The target was the nucleoid-associated protein Thi970DRAFT_02322 from Thiorhodovibrio.

Target sequence: MIEDLDKILTIAGRMQTEMPALKEKLAATDFTAEAGGGAVSATVNGKLGIVDLKIAEQIRNDPTTDYDLLETLIKAAISAAQAQAADAAAKAMKELTGGMDIAEG

Starting nanobody, numbered sequentially along the chain: QVQLQESGGGLVQAGGSLRLSCKASGILVSKVMTTWYRQAPGKERELVALITAKGIEATVDSVKGRFTISRDNVQNTVYLEMNNLKPEDTAVYYCNAIDMKEMDNYWGQGTQVTVSS

A model of the two together, with the target as the first chain:
Amino acid sequence: MIEDLDKILTIAGRMQTEMPALKEKLAATDFTAEAGGGAVSATVNGKLGIVDLKIAEQIRNDPTTDYDLLETLIKAAISAAQAQAADAAAKAMKELTGGMDIAEG
Amino acid sequence: QVQLQESGGGLVQAGGSLRLSCKASGILVSKVMTTWYRQAPGKERELVALITAKGIEATVDSVKGRFTISRDNVQNTVYLEMNNLKPEDTAVYYCNAIDMKEMDNYWGQGTQVTVSS
């Protein structure tokens, strides 16, 4: 357990003043991931909203496309993009708190 | 929809006591860091006391030994007990909640504390 109360008070002050701008910056940031060697590309923002979804032209124009595989690749691309966004948010909070865990117990 | 509602302010003579309440709805006080701030006329808002989600309590040196922060998870309320009040404690007191998971920051409307000499 961290016993330095002055450090906790300092970090709390930083969180109050800096966290709104940090969240806004993350929300304005896009995270893009691909699946299937570029067959599907998904872009999400820092709020995990889907901003864009692209399926490669070759797949879109192929009447023999395996739609079960395509659905799998879409989910993979979105999940990967969302993981990038979550990771960026976690790293930003770690920098803001100096690595101190004041999260829920 | 998250709301924080402060109460318990008022006019008190120096040396007196007040207990402020911050009742939350839409979030659980056990899951957030709750901080009391105050702002005197013409001054910047300053941190007074906090309680973390895990229940770690901290107060600034200027009120140490006079102010106590506590939490009631059943009533979903955070308290600031203020004893031996001084005229320099006169301010609007604000409750703030930080949800680190959602990166959200919530403020109450404030409650006026006035300490007469």

Every structure and binding outcome here is a computed prediction, with no affinity measurement behind it.

Round 1 made the substitutions K31H, A53K and I98T, and was predicted to be neutral. In CDR1, H31 gave up the lysine's salt bridge to target E104, while K53 in CDR2 settled against target A103 and G105. In CDR3, T98 lost isoleucine's packing on target M15 but hydrogen-bonded to Q16. Gains and losses may have cancelled, and the starting design remained the parent sequence.

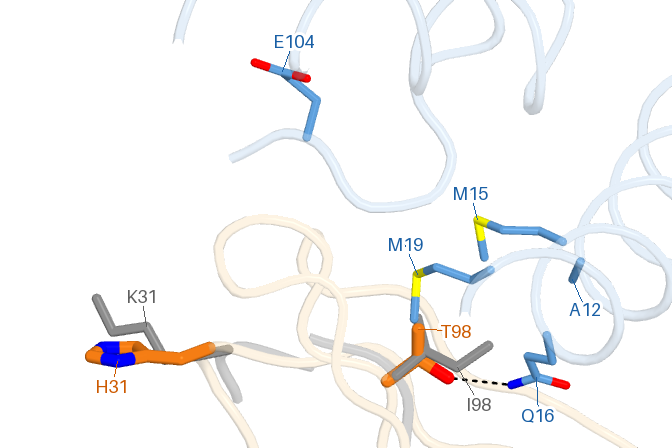
I98T and K31H near target M15, Q16, M19 and E104, with old side chains gray, new ones orange and target residues blue. Each close-up shows one of several predicted models, with close polar atoms joined by dashes; a bond that most other predictions lack is treated as absent in the text.

Round 2, with T52N, T59I and N105R, ranked far worse. In the parent, T52 rested on target I102, N105 hydrogen-bonded to the backbone of target Q16, and T59 had no stable contact. The variant could not be placed reliably, so its contacts offered no explanation.

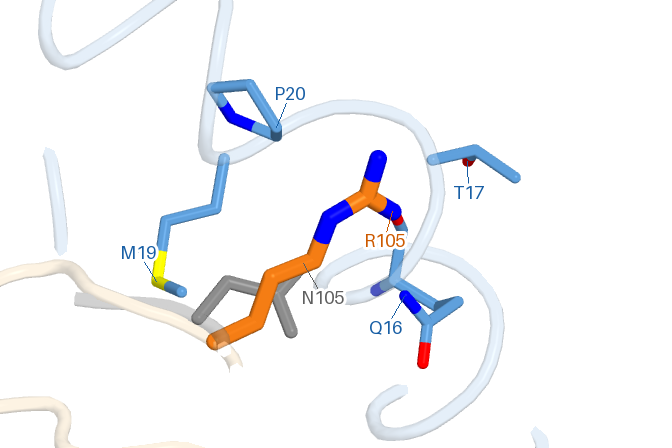
N105R beside target Q16, T17, M19 and P20.

Round 3 changed CDR2 through T52S, A53L and K54R, and ranked about level with the parent. The smaller S52 drew away from target I102, L53 packed against target A103 and E104, and R54 formed a salt bridge with E104. These contacts brought no net predicted gain, and the parent was kept.

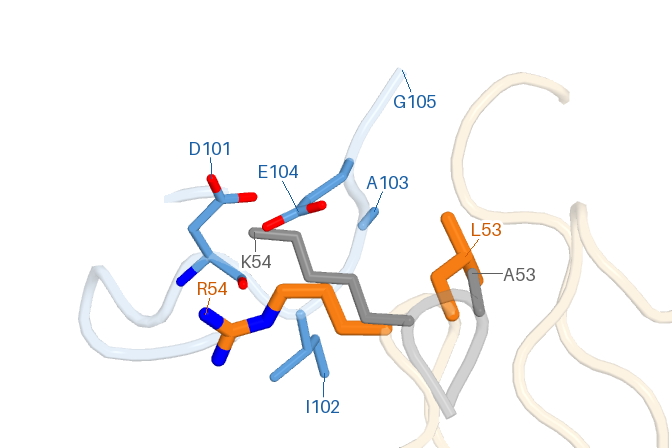
K54R and A53L along target residues D101 to G105.

In round 4, M33V, A53K and N105Y were predicted to impair binding severely, leaving no dependable pose. Since A53K had been tolerated in round 1, suspicion fell on the other two. Valine may have been too short to replace M33 against target A12 and M15, or tyrosine too bulky beside target Q16.

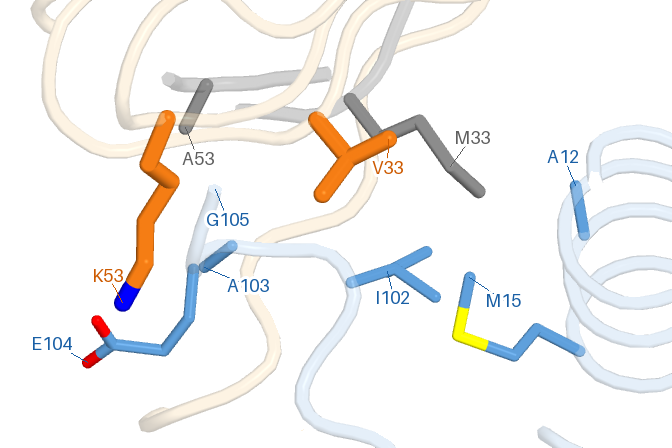
A53K and M33V with target A12, M15 and I102 to G105.

Round 5 paired S30R with I98L and was predicted to improve binding. R30, in CDR1, only grazed target G105. L98 kept the packing on target M15 and M19 but not Q16, while binder M100 gained contact with target A103 and binder D104 with target K23. Leucine's different branching may have let CDR3 settle more closely, though neither substitution was tested alone. This became the parent sequence.

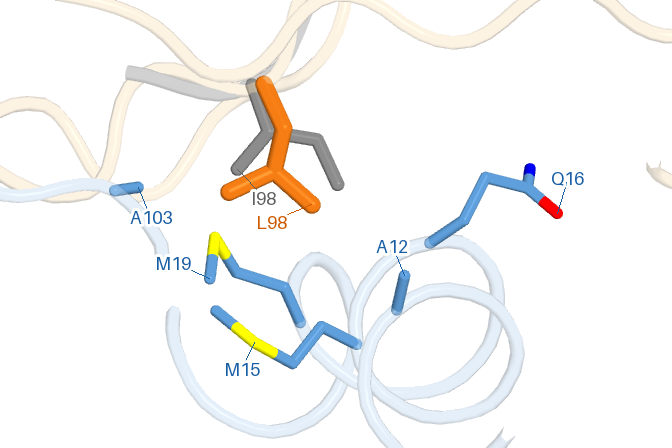
I98L among target A12, M15, Q16, M19 and A103.

With I56T and L98R in round 6, the modelled interface deteriorated sharply, and no trustworthy pose emerged. I56 had only skimmed the target's N-terminal residues, whereas L98 lay against target M15 and M19. Putting a charge against those methionines was the likelier cause.

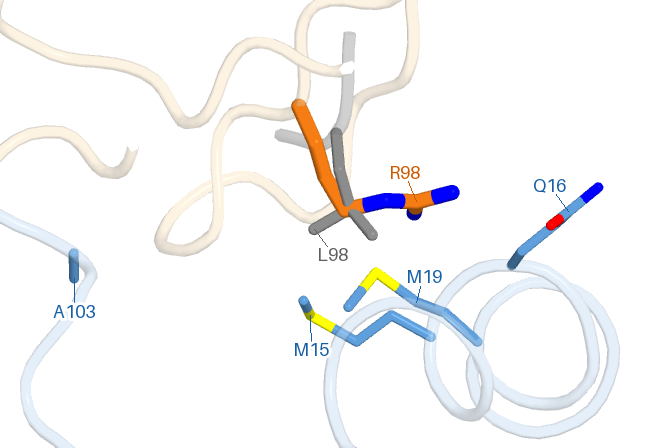
L98R near target M15, Q16, M19 and A103.

Round 7 introduced N96S, M103W and D104F into CDR3 and was predicted to weaken binding. Position 96 stayed marginal to the interface. W103 kept methionine's contacts with target M19, L22, K23, L26 and M93 and also reached A89. However, F104 could not make aspartate's salt bridge to target K23, and binder N105 lost its hydrogen bond. Those polar losses may have outweighed the added packing.

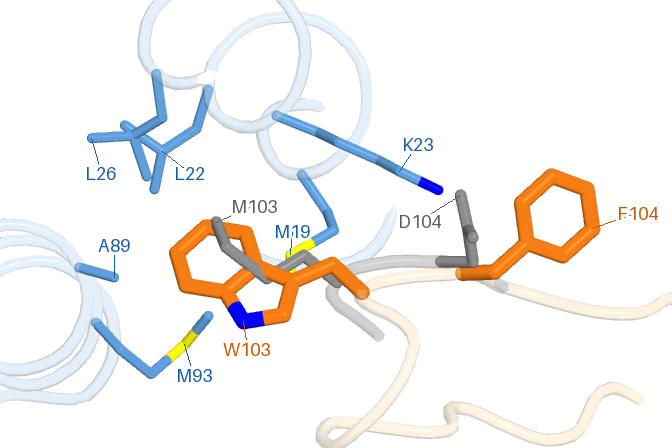
M103W and D104F against target M19, L22, K23, L26, A89 and M93.

Round 8 tried L50H and E102L, which were predicted to be strongly deleterious. L50, in CDR2, had packed against target I8 and L9, an oily patch that would be expected to suit histidine poorly. Binder E102 had hydrogen-bonded to target K23 through its backbone. Without a credible pose, the two effects could not be separated.

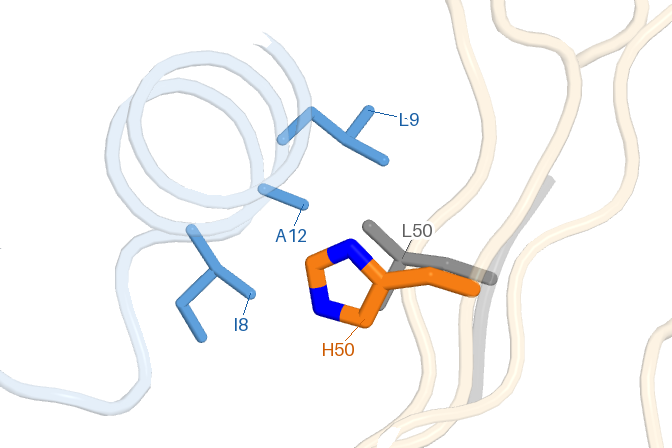
L50H beside target I8, L9 and A12.

Round 9, carrying T52S and A58P, ranked worse. S52 packed on target I102 and added a hydrogen bond to its backbone, and P58 touched target L5 and L9 as alanine had. The contacts did not explain the decline, although proline might have strained the CDR2 backbone.

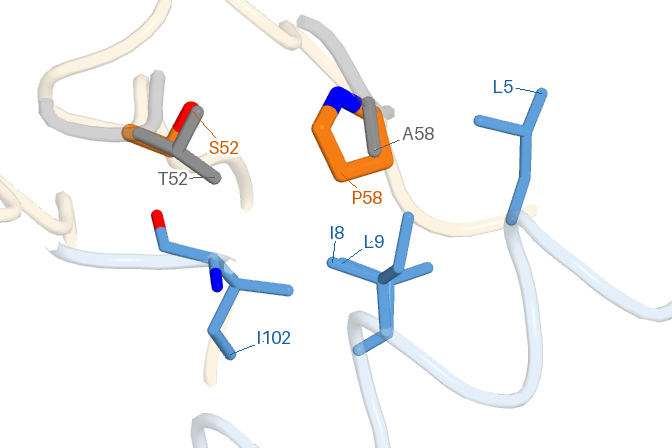
A58P and T52S with target L5, I8, L9 and I102.

Round 10 applied T52N and N105R to the current parent and was predicted to weaken binding greatly. As in round 2, no reliable pose was found, this time without T59I. Either the more polar asparagine disturbed the packing on target I102 or arginine fitted poorly beside target Q16, or perhaps both.

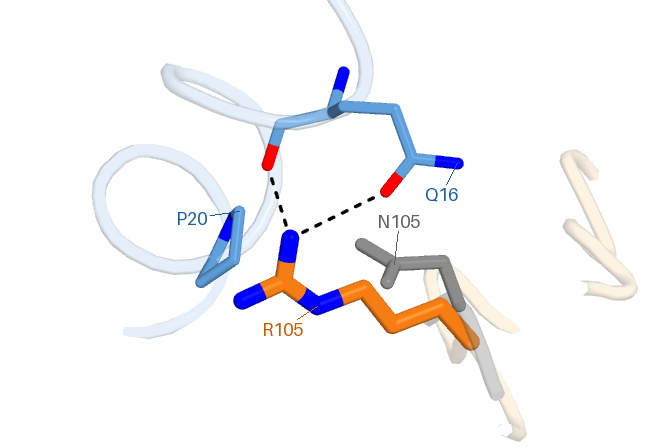
N105R next to target Q16 and P20.

In round 11, I56L and D104V were predicted to impair binding. L56 sat more firmly on target E3 and I8 than isoleucine had, but V104 lost the salt bridge to target K23, and binder M33 slipped off target I102. As in round 7, extra packing apparently did not repay the missing charge pair.

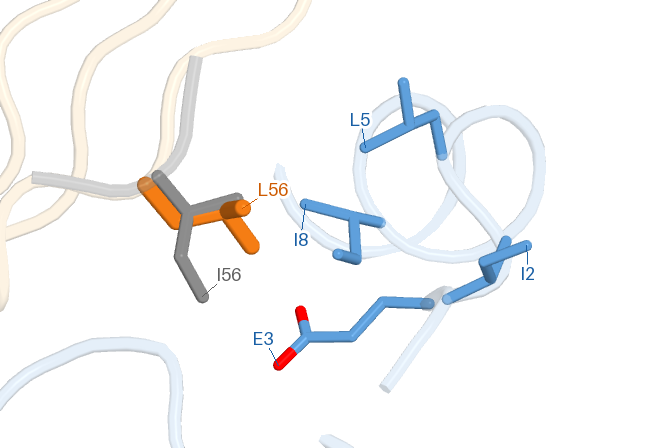
I56L near target I2, E3, L5 and I8.

Round 12 combined L50W, E102M and D104P, and ranked far below the parent, with no convincing placement. Tryptophan may have crowded target I8 and L9, while proline removed the charge facing target K23 and could have bent the adjacent backbone at binder position 102.

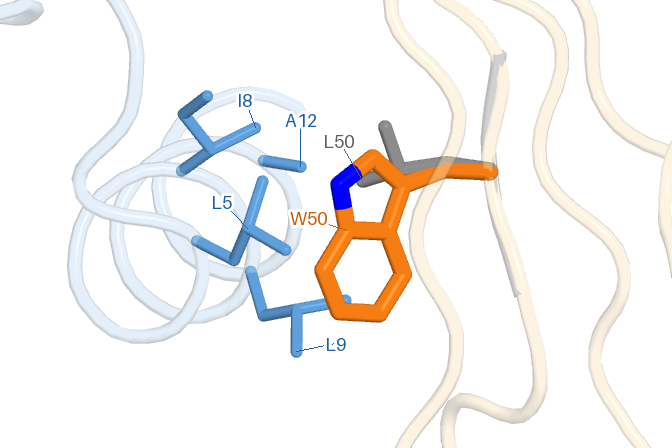
L50W overlaid on the parent's pose, with target L5, I8, L9 and A12.

L50V and A58Y, in round 13, were predicted to be highly deleterious, and the pose was again uncertain. The parent's L50 and A58 together covered target L5, I8 and L9. Shortening one and greatly enlarging the other plausibly spoiled a close fit, even though both replacements could make hydrophobic contacts.

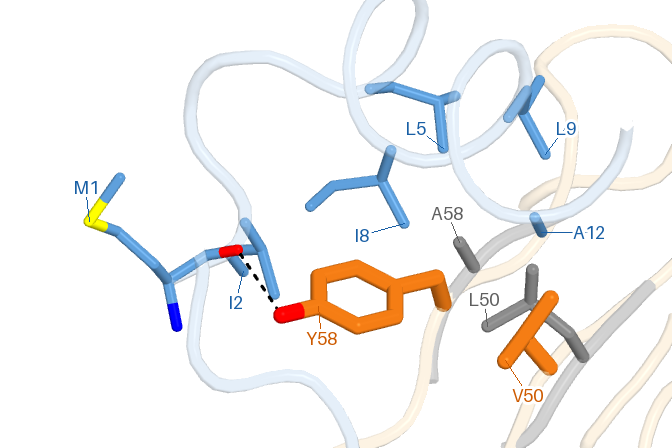
A58Y and L50V by target M1, I2, L5, I8, L9 and A12.

Round 14 made E102L and D104L, and the modelled interface deteriorated so much that no firm pose remained. Both binder residues had engaged target K23, through a backbone hydrogen bond and a salt bridge respectively. Removing both acids probably left that lysine without a good partner.

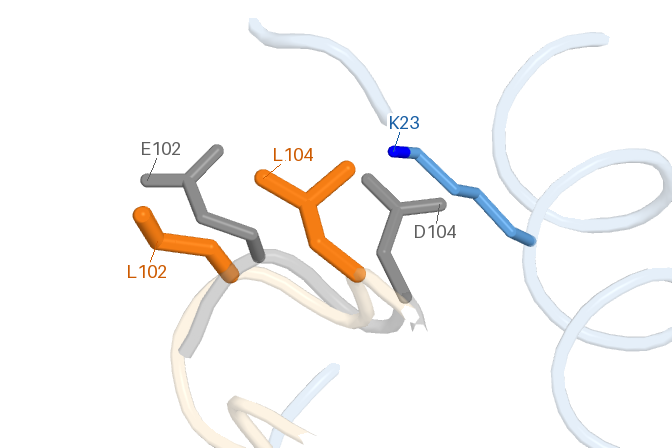
D104L and E102L around target K23.

Round 15 brought M103F and N105V, which were predicted to strengthen binding. F103 gave up target M19 but reached A89, keeping L22, K23, L26 and M93. V105 exchanged asparagine's hydrogen bond for packing on target Q16, M19 and P20, and binder L98 picked up Q16. The pair seemed to cover this largely hydrophobic helical surface well while leaving binder D104 in place. Both were carried into the new parent sequence.

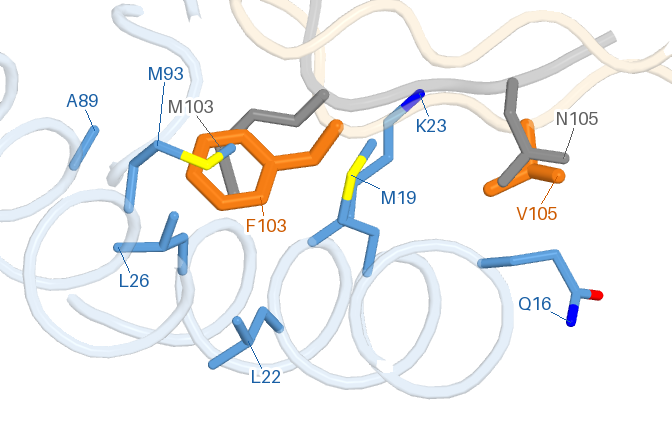
M103F and N105V against target Q16, M19, L22, K23, L26, A89 and M93.

Round 16, with T52L and D104T, ranked worse. L52 reached target I8 as well as I102, but T104 offered target K23 only a hydrogen bond in place of the salt bridge. Binder K54 also lost its salt bridge to target D101, and binder M33 left target I102. A polar but uncharged residue seemed an inadequate stand-in for D104, though T52L may have contributed.

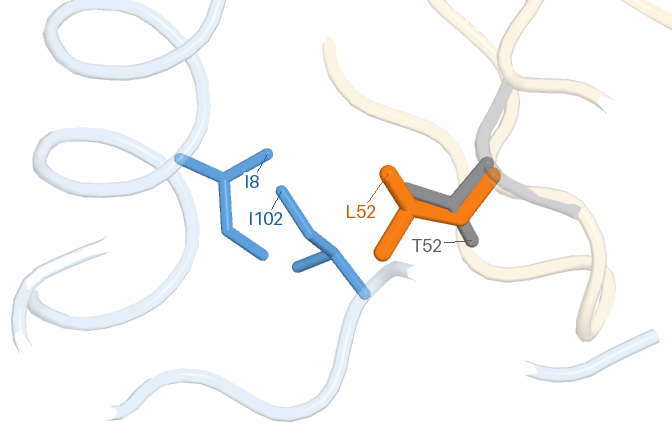
T52L with target I8 and I102.

Round 17 introduced K31L, K101E and V105L, and was predicted to impair binding heavily. Position 31 had no stable contact before or after, position 101 stayed at the fringe of target K47, and L105 touched the same residues as valine. Binder M33 and D104 lost packing on target I102 and K23 respectively, but the contacts did not account for so large a fall.

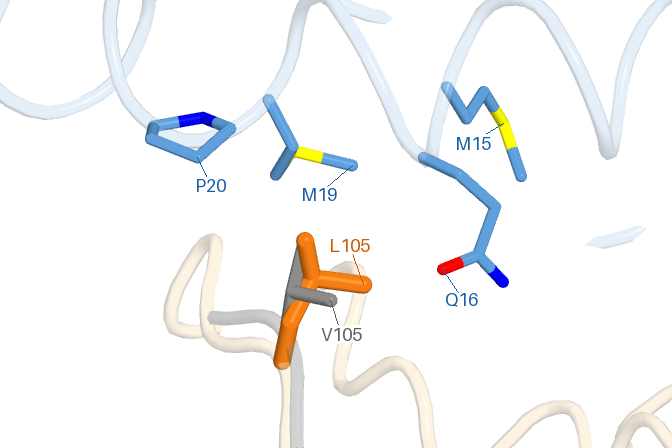
V105L beside target M15, Q16, M19 and P20.

With A53T and L98Y in round 18, the modelled interface deteriorated. T53 hydrogen-bonded to the backbone of target I102 and E104, and Y98 added a bond to that of target A12 while keeping leucine's contacts. Yet binder M33 lost target I102 and binder V105 lost target Q16, suggesting that the larger side chains displaced their neighbours.

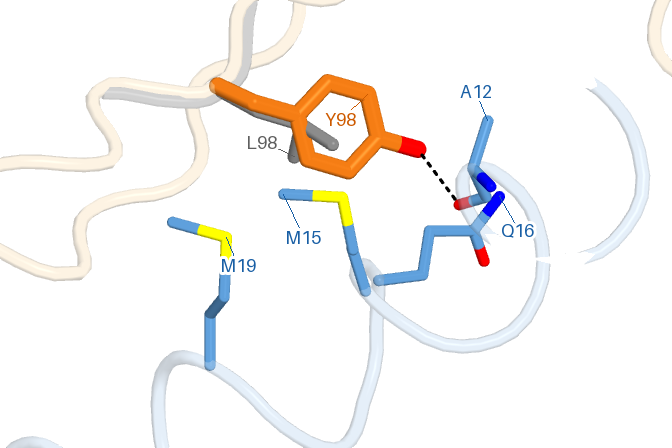
L98Y among target A12, M15, Q16 and M19.

Round 19 made K54N, E57V and T59F in CDR2 and was predicted to be beneficial. N54 traded lysine's salt bridge to target D101 for hydrogen bonds to both its side chain and backbone, and packed on target I102 and A103. Binder A53 gained a backbone-to-backbone bond with I102, and binder R30 a salt bridge with target E104. V57 and F59, like their predecessors, only brushed target L5 and L9. The shorter N54 may have let the target's tail lie closer, although it was not tested alone. All three were kept.

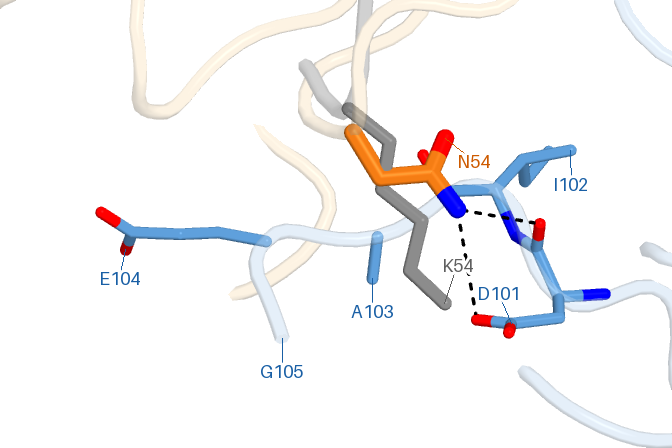
K54N along target residues D101 to G105.

That design was the best overall, carrying S30R, K54N, E57V, T59F, I98L, M103F and N105V. It ranked far better than the start, and its predicted interface was moderately confident.

Final nanobody: QVQLQESGGGLVQAGGSLRLSCKASGILVRKVMTTWYRQAPGKERELVALITANGIVAFVDSVKGRFTISRDNVQNTVYLEMNNLKPEDTAVYYCNALDMKEFDVYWGQGTQVTVSS

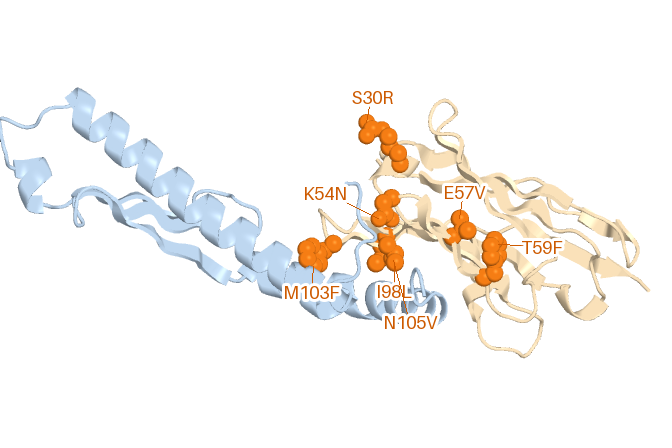
The final complex, with the target pale blue, the binder pale orange and side chains that differ from the start as orange spheres.

The predictions favored well-fitted hydrophobic side chains against the target's helices. In CDR3, that meant leucine at 98 against target M15 and M19, phenylalanine at 103 against target L22, L26, A89 and M93, and valine at 105 against target Q16, M19 and P20. Binder L50 and a small A58 covered target L5, I8 and L9, while binder M33 and M100 linked the helices to target I102.

Polar groups were favored at the edges: aspartate at 104 for target K23, glutamate at 102 near target K47, asparagine at 54 for target D101, and arginine at 30 for target E104, with binder T52 resting on target I102. Every variant that replaced binder L50, E102 or D104 ranked lower, as did those with arginine or tyrosine at 98 or 105. Because substitutions always came in groups, these preferences remain inferences, but the predictions argued against giving up the K23 salt bridge or adding bulk merely to gain contacts.